Designing a nanobody against an archaeal trans-aconitate 2-methyltransferase

The site on this archaeal trans-aconitate 2-methyltransferase posed a problem of mixed chemistry. Lysines and aspartates lay among aromatic rings and stretches of accessible backbone, much of it in loops. A binder had to cover the greasy surfaces while finding partners for any polar groups it took away from water. All structures and binding outcomes described here were computed, and none was measured.

Target sequence: MINTNDLTSDYIRDLNPKEVLDLGCGKGRISLMFLKKGSNVVGVDKKTNEICQKNFKFINSDILDFKIDKKYDLIIASLVLHFLEKSDAIRIIRDIKENTSENGYNLLLCLSKKDDFYKKGNFYPDLDEVKKIYSDWKIVKSTQDFTPIEEHGGLKPHRHNIVFVLAKK

Starting nanobody sequence: EVQLVESGGGLVQPGGSLRLSCTASGMGDGIYMMGWYRQAPGNQRELAATITIGGSLYYADSVKGRFTISRDKNTVYLQMNSLKPEDTAVYYCHLYIQYSRSDSEDYWGQGTQVTVSS

Predicted starting complex, target first:
């Protein structure tokens, strides 16, 4: 049973990327971790956030419409690909792999088919599926596990099954 | 706009059965959970049962074995068997839907009264 915030901190502890792309950055929790490390971060999301720092650039866009126009040392897709149909998610993964610098990283946090909110037709991979997509890269860290039972804000007890992969080009 | 239309409430004797239904109209394509909450006079609104788009179920301990939630597309049903006076409450349909990581909404029905009394 895994807390995703603790796991994210463990996965990124030794990373010191210069250029970071955070796809579906949300309120910017992961972006802020890298901003504190001195990285330049580009965050992409449909809804704005409150981050107002010199080394942070926010792009208000659907990730399906966003065109990656340069190489990044780290590209993050955390808790966003399950909103996409499988074919669109695969295209996004291909694009982020292509636009990662040599010796750069991709960090994926996905939900699997074991997730309580699994939606048929959307991208809900197991760990082996993500490893296969990254078979031409080095898998630095990976795990698949259930989160603790969650209750919050009118939502009732539920569990997520997460797949977390850090891959190096 | 999303609207939740509830039906099926009423008056029933202890040990009886009722079936509630709720249809969500106007909802976009998203990842969602629907369910039923209930509120007795003087109490806070509490969860009875939920079902996710993927079919995952949850029941409050107070209704396990007596209530069954099910879903057919945008309609959820709550089959309530072996009803007790303690089940008397206004039952509210609830929809939680996420469109993206940053974009989620909660919707509530207007409520339907269930009264269990001899």
């Amino acid at each position: 049973m895994i807390n995703t915030n603790d796991l994210t901190s463990d996965y990124i502890r030794d990373l010191n990327p210069k250029e970071v792309l955070d796809l579906g950055c949300g309120k910017g929790r992961i972006s802020l971790m890298f901003l504190k490390k001195g990285s330049n971060v580009v965050g992409v999301d449909k809804k704005t956030n409150e981050i107002c720092q010199k080394n942070f650039k926010f792009i208000n866009s659907d990730i399906l419409d966003f065109k990656i126009d340069k190489k990044y040392d780290l590209i993050i897709a955390s808790l966003v690909l399950h909103f996409l149909e499988k074919s669109d998610a695969i295209r996004i993964i291909r694009d982020i792999k292509e636009n990662t610098s040599e010796n750069g990283y991709n960090l994926l946090l996905c939900l699997s088919k074991k997730d309580d909110f699994y939606k048929k037709g959307n991208f809900y991979p197991d760990l082996d599926e993500v490893k296969k997509i990254y078979s031409d890269w080095k898998i630095v860290k990976s795990t698949q596990d259930f989160t603790p039972i969650e209750e919050h804000g009118g939502l009732k007890p539920h569990r997520h099954n997460i797949v977390f992969v850090l891959a190096k080009k | 706009e999303v609207q939740l239309v509830e039906s099926g409430g009423g008056l029933v004797q202890p040990g009886g059965s009722l079936r509630l239904s709720c249809t969500a109209s106007g909802m976009g394509d998203g990842i969602y959970m629907m369910g039923w909450y209930r509120q007795a006079p003087g109490n806070q609104r509490e969860l009875a049962a939920t079902i996710t788009i993927g079919g995952s179920l949850y029941y409050a301990d107070s209704v396990k074995g007596r209530f069954t939630i099910s879903r057919d597309k945008n309609t959820v049903y709550l089959q309530m068997n072996s009803l007790k006076p303690e089940d008397t409450a206004v039952y509210y349909c609830h929809l939680y839907i996420q469109y993206s990581r940053s974009d989620s909404e909660d919707y509530w029905g207007q409520g339907t009264q269930v009264t269990v009394s001899s």

Residues were numbered sequentially along each chain, without an antibody numbering scheme. In the starting model, the binder's CDR1 lay against the target's His82, Phe83, Phe117 and Lys119. CDR2 met the target loop around Asp116, CDR3 reached toward Gly24, Asp45, Lys47 and Ser78, and framework residues touched the loop around Lys156. Each mutant was built on the working design, meaning the best one so far, and compared with it.

Mutant 1. The CDR3 swap Arg101Met gave a predicted loss of affinity. The binder's arginine had hydrogen-bonded to the backbone of target Gly24 and Ser78 while resting against Val80. Methionine lay against target Leu79 and Phe83 instead. It kept a long, flexible chain but had no side-chain hydrogen-bond donor, so the new greasy contacts probably could not repay the lost polar ones. Arg101 stayed.

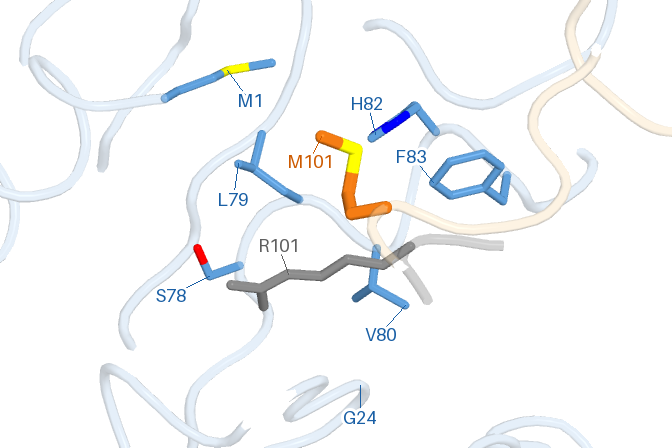
Arg101Met near target Gly24, Ser78, Leu79, Val80 and Phe83, with the old side chain in gray, the new one in orange and target residues in blue. The close-ups each come from a single predicted structure, whose polar contacts are dashed; the discussion ignores those that don't recur across predictions.

Mutant 2. With Asp103Ser in CDR3, predicted binding stayed about level. The aspartate had leaned on target Lys47 and formed a salt bridge with it, whereas serine made no lasting contact. Salt bridges near water often yield little net benefit, because both charges are well solvated when apart, and that may have applied here. The swap was not carried forward.

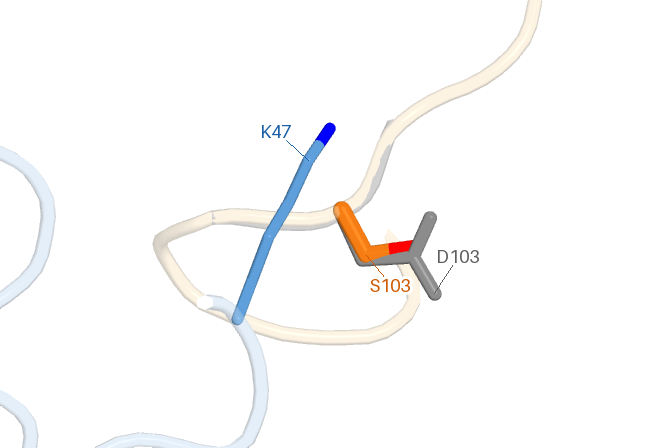
Asp103Ser beside target Lys47.

Mutant 3. Arg101Ile, compared with the working design, produced much looser predicted binding. The mutant could not be placed reliably on the target, so there were no new contacts to interpret. Like methionine, isoleucine could not replace the arginine's hydrogen bonds to target Gly24 and Ser78. Its shorter, branched shape may have made it fit even less well. It was discarded.

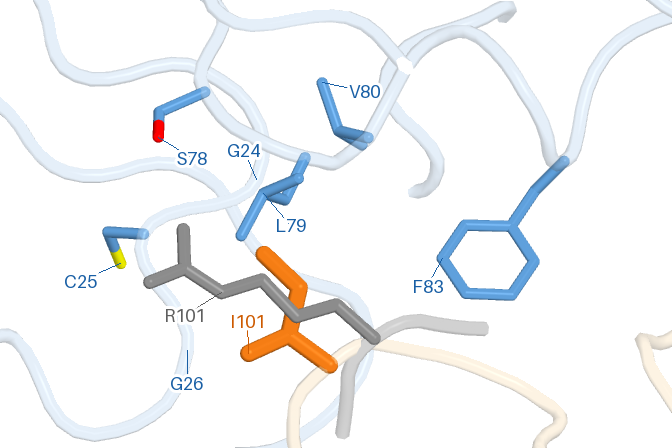
Arg101Ile near target Gly24, Cys25, Gly26, Ser78, Leu79 and Val80.

Mutant 4. Carrying both Gln98Asp and Arg101His in CDR3, the modelled complex appeared far less stable, and no trustworthy binding arrangement emerged. The binder's Gln98 had rested on target Phe83, where a charged aspartate would be an awkward neighbor. Histidine can donate hydrogen bonds, but it is shorter than arginine and mostly uncharged. Either swap could have done the damage, and neither was kept.

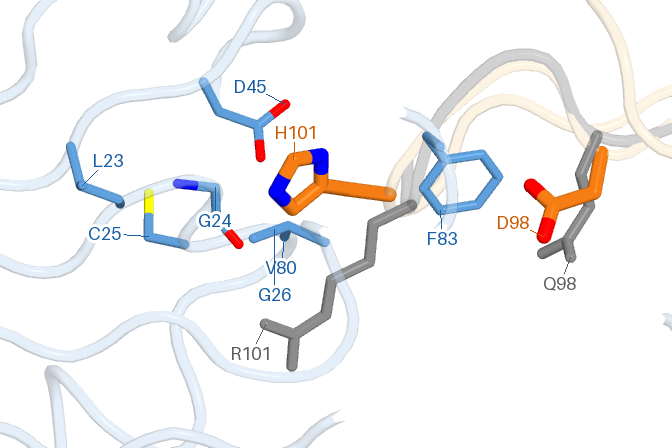
Gln98Asp and Arg101His, with the mutant laid onto the earlier design's pose, near target Gly24, Cys25, Gly26, Asp45, Val80 and Phe83.

Mutant 5. The prediction for Gly30Asp, in CDR1, was that binding remained essentially unchanged. Glycine and aspartate both only grazed target Lys119, so a nearby opposite charge did not automatically make a salt bridge. Elsewhere, the backbone of binder Asp29 gained a hydrogen bond to Lys119, while binder Arg101 came close to the like charge of target Arg29 and binder Ser102 stopped leaning on Lys47. These shifts may have offset one another. Gly30 remained in the working design.

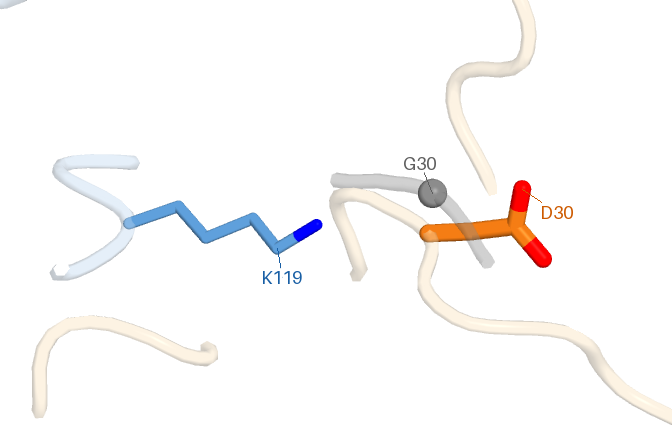
Gly30Asp beside target Lys119.

Mutant 6. The CDR1 swap Ile31Val was predicted to reduce affinity. The binder's isoleucine had spanned target His82, Phe83, Phe117 and Lys119. Valine, shorter by a carbon, still met Phe117 and Lys119 but no longer reached the helix bearing His82 and Phe83. The likely cost was an incompletely filled aromatic patch, and Ile31 was retained.

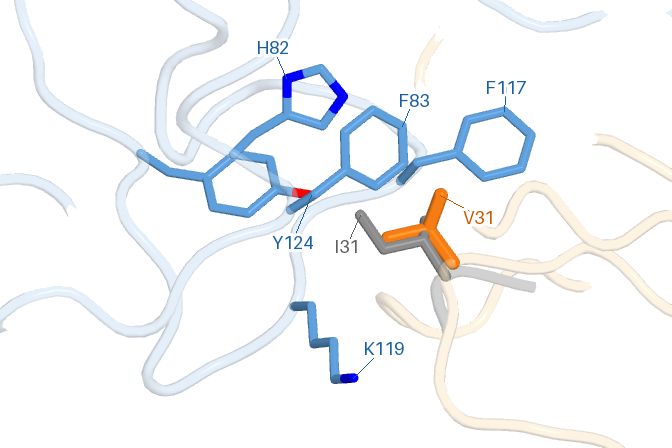
Ile31Val among target His82, Phe83, Phe117, Lys119 and Tyr124.

Mutant 7. Pairing Ile31Leu with Gln98Asp gave a large predicted loss of affinity. Both original binder residues had touched target Phe83, and with both replaced the model found no dependable way to seat the nanobody. Leucine has isoleucine's volume but branches at a different point, while aspartate brought charge toward the ring. Gln98Asp had also been in mutant 4, which made it a suspect, but it was never tested alone. Both swaps were dropped.

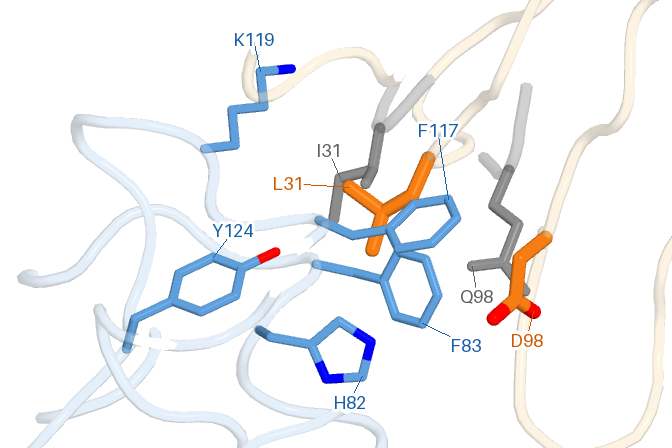
Ile31Leu and Gln98Asp near target His82, Phe83, Phe117, Lys119 and Tyr124.

Mutant 8. Given Leu57Lys in CDR2 and Ser104Glu in CDR3, predicted binding rose. Neither position held a steady contact with the target, before or after. Elsewhere, binder Ile53 gained contact with target Phe117, and binder Tyr58 lost its contact with Lys156. The contacts did not explain the gain, nor could it be assigned to either swap. Both entered the working design.

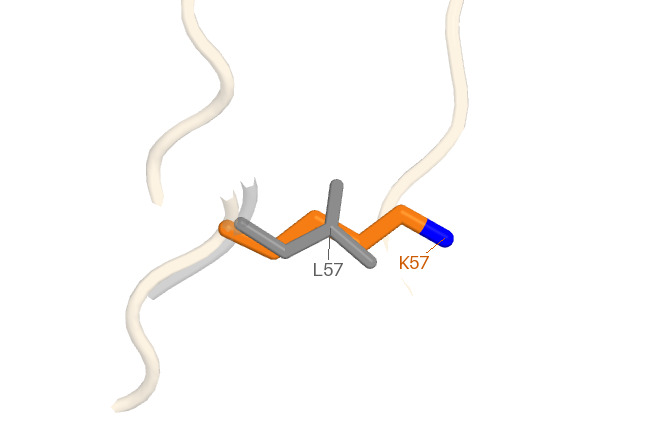
Leu57Lys, with no target residue close enough to be drawn.

Mutant 9. Thr50Phe and Ser56Lys, both in CDR2, produced looser predicted binding. Phenylalanine lay against target Lys156, as threonine had. Lysine still touched target Asp116 but lacked the serine's hydrogen bond to it, and formed no salt bridge in exchange. Binder Thr52 and Ile53 also came away from target Phe117, and binder Ser102 lost its hydrogen bond to Asp45. The larger side chains may have disturbed the loop's seating, though their effects could not be separated. Neither was kept.

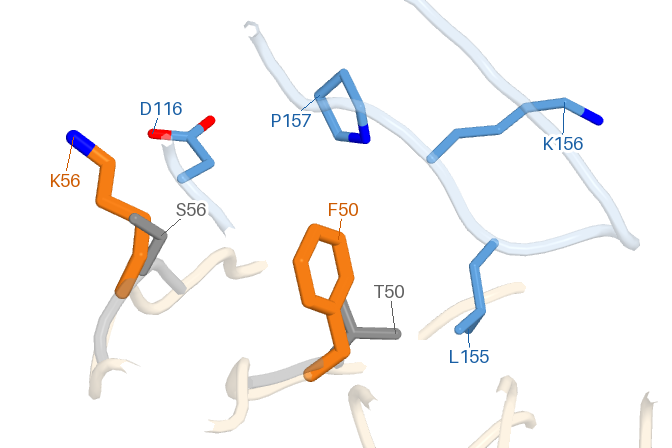
Thr50Phe and Ser56Lys near target Asp116, Leu155, Lys156 and Pro157.

Mutant 10. Carrying Ser100Asp in CDR3, the modelled complex appeared more stable than the working design. The serine had only brushed target Lys46 and Phe83, whereas aspartate formed a salt bridge with Lys46. Over in CDR2, binder Tyr58 gained a hydrogen bond to target Asp116 and settled against that residue and His158. Giving the lysine a partner, at a position with little to lose, was the most direct explanation. Asp100 joined the working design.

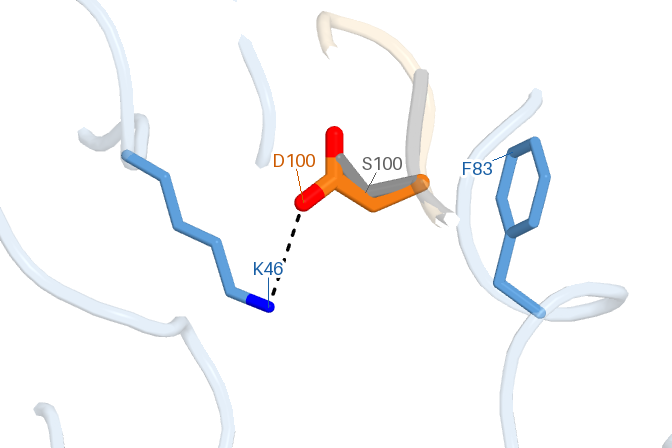
Ser100Asp beside target Lys46 and Phe83.

Mutant 11. Asp100Leu, at that same position, was expected to weaken binding greatly. Leucine gave up the salt bridge to target Lys46 and lay against Val80 and Phe83. The binder also lost Arg101's hydrogen bond to the target's Ser78 backbone, Ser102's backbone hydrogen bond to Lys47, and Asp29's salt bridge to Lys119. Taken with the earlier serine and aspartate, this suggested that the position suited a compact polar residue, ideally an acidic one, and that greasy bulk displaced its neighbors. Asp100 stayed.

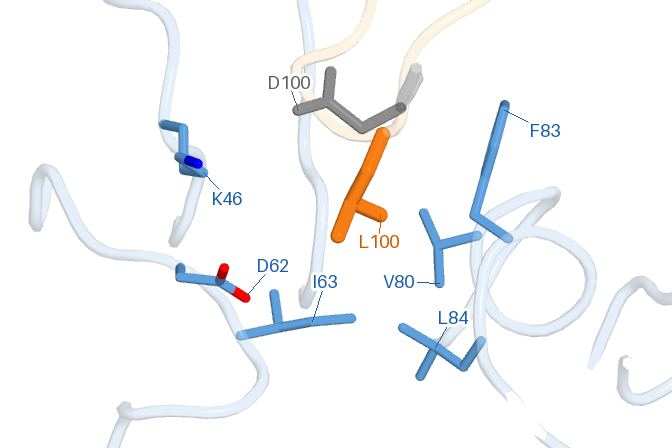
Asp100Leu near target Lys46, Asp62, Ile63, Val80, Phe83 and Leu84.

Mutant 12. Together, Tyr32Trp in CDR1 and Ser102Asp in CDR3 were predicted to be roughly neutral for affinity. Tryptophan, like tyrosine, only skimmed target Phe117. Aspartate kept the backbone hydrogen bond to target Lys47, which needs no particular side chain, but lost the serine's side-chain fit against that lysine and its hydrogen bond to Asp45. Both positions may have been tolerant, or opposing effects may have cancelled. The working design was left as it was.

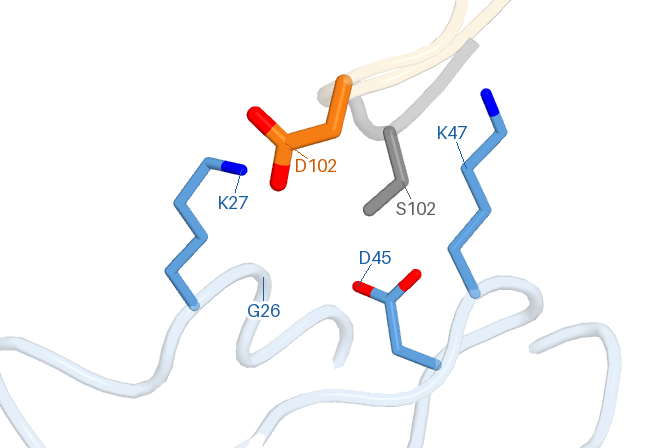
Ser102Asp near target Gly26, Lys27, Asp45 and Lys47.

Mutant 13. The CDR2 swap Thr52Ile gave a predicted loss of affinity. The threonine had hydrogen-bonded to the backbone of target Asp116 while lying against Asp116 and Phe117. Isoleucine kept the nonpolar contacts and added His158, but had no hydroxyl for that bond. New contacts also appeared elsewhere, including a backbone hydrogen bond between binder Gly54 and target Asp116. The well-placed hydroxyl was apparently worth more than these additions, and Thr52 was retained.

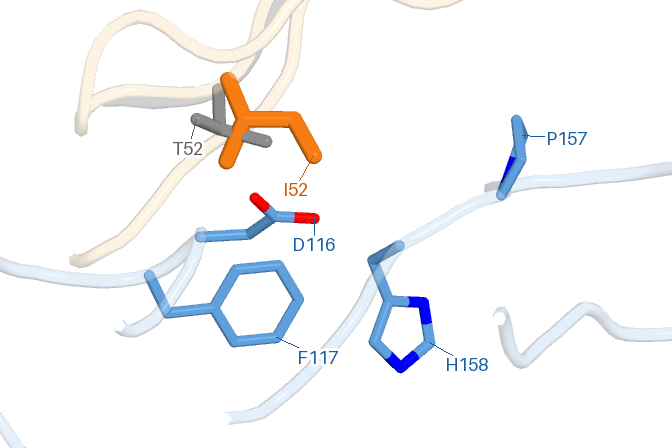
Thr52Ile among target Asp116, Phe117, Pro157 and His158.

Mutant 14. With Met33Val in CDR1, predicted binding dropped sharply. In the working design, methionine had stretched between target Phe117 and Lys156, but valine reached only Phe117. The framework contacts shifted too: binder Tyr37 moved its hydrogen bond from the target's Leu155 backbone to Gly154, and binder Leu47 went from Pro157 to Lys156. Binder Ile53 lost touch with Phe117. Methionine's length probably helped hold the two target loops in place against the binder, so it stayed.

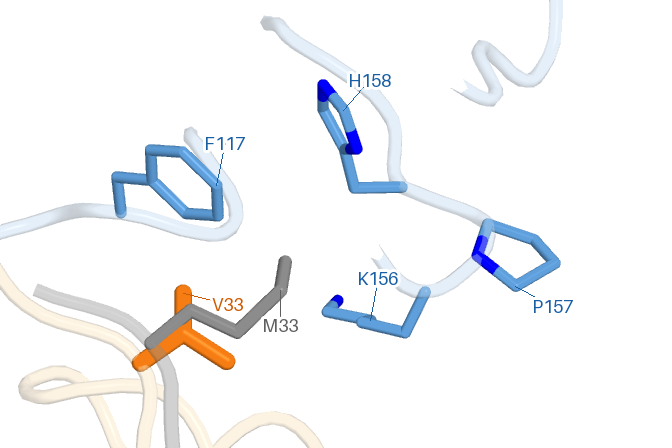
Met33Val near target Phe117, Lys156, Pro157 and His158.

Mutant 15. Gly30Thr in CDR1 produced tighter predicted binding than the working design. Threonine made only glancing contact with target Lys119, just as glycine had. Farther away, binder Tyr37 shifted its hydrogen bond from the target's Leu155 backbone to that of Lys156. These contacts offered no clear explanation. Threonine's branched side chain may have steadied the loop, but simply replacing glycine seemed insufficient, since aspartate had made no appreciable difference in an earlier design. Thr30 was carried forward.

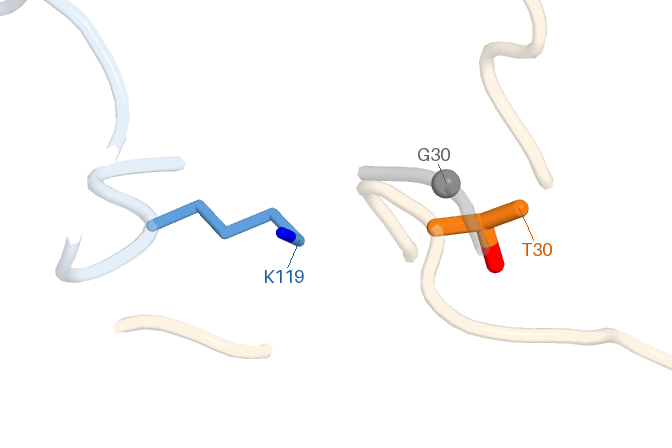
Gly30Thr beside target Lys119.

Mutant 16. Carrying Ile53Leu in CDR2, the modelled complex appeared less stable. Isoleucine had rested on target Phe117 and Lys119, while leucine traded Phe117 for Tyr118. In CDR1, binder Thr30 gained a hydrogen bond to Lys119 and Tyr32 met Phe117, but Ile31 lost its hold on target Phe83, Phe117 and Lys119. Moving a branch point thus seemed enough to unsettle the neighboring hydrophobic cluster. Ile53 was kept.

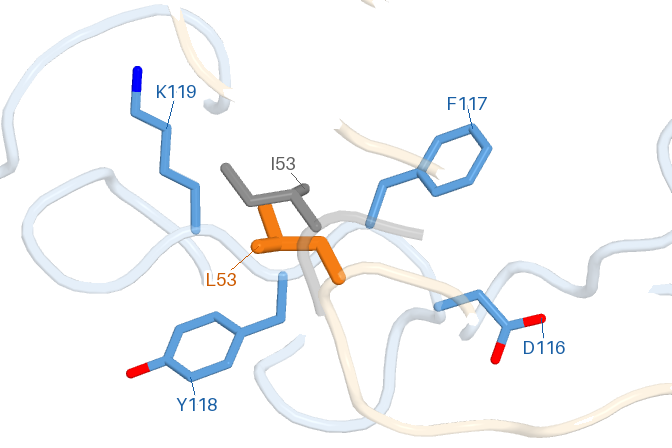
Ile53Leu near target Asp116, Phe117, Tyr118 and Lys119.

The best design overall was mutant 15, which carried Gly30Thr, Leu57Lys, Ser100Asp and Ser104Glu. It was predicted to bind far better than the starting nanobody, and its interface was modelled with confidence.

Final nanobody sequence: EVQLVESGGGLVQPGGSLRLSCTASGMGDTIYMMGWYRQAPGNQRELAATITIGGSKYYADSVKGRFTISRDKNTVYLQMNSLKPEDTAVYYCHLYIQYDRSDEEDYWGQGTQVTVSS

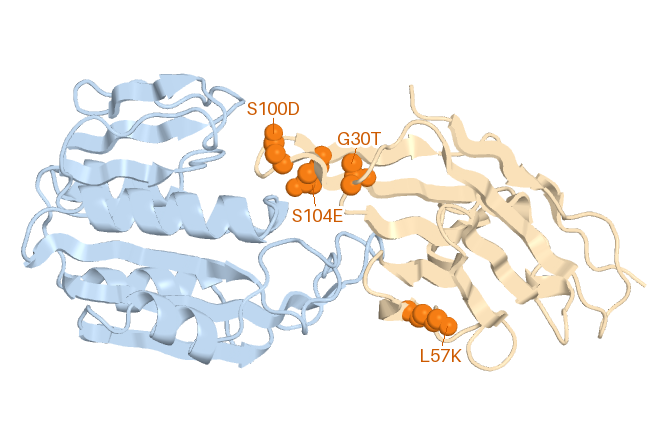
The whole final complex, with the target in pale blue, the binder in pale orange and the side chains that differ from the start as orange spheres.

Against this target, the predictions favored closely fitted hydrophobic side chains with precisely placed polar groups around them. Binder Ile31, Met33 and Ile53 covered target Phe117 and reached on to Phe83, Lys156 or Lys119, and they needed both their length and their shape. Position 101 favored arginine, able to hydrogen-bond to the backbone of target Gly24 and Ser78. Position 52 favored threonine's hydroxyl against the Asp116 backbone, and position 100 favored aspartate opposite Lys46. Binder Ser56 and Tyr58 also hydrogen-bonded to Asp116 in the final model, although neither was tested alone. Thr30 and the Lys57 and Glu104 pair were favored for reasons the contacts left unclear, while the salt bridge from Asp103 appeared dispensable.

The predictions argued against shortening or rebranching the hydrophobic side chains, and against trading the polar residues at binder positions 52, 100 and 101 for greasy ones, even where that brought new contacts. Aspartate at position 98, next to target Phe83, and the combination of larger residues at 50 and 56 also called for caution, though that evidence came only from paired swaps.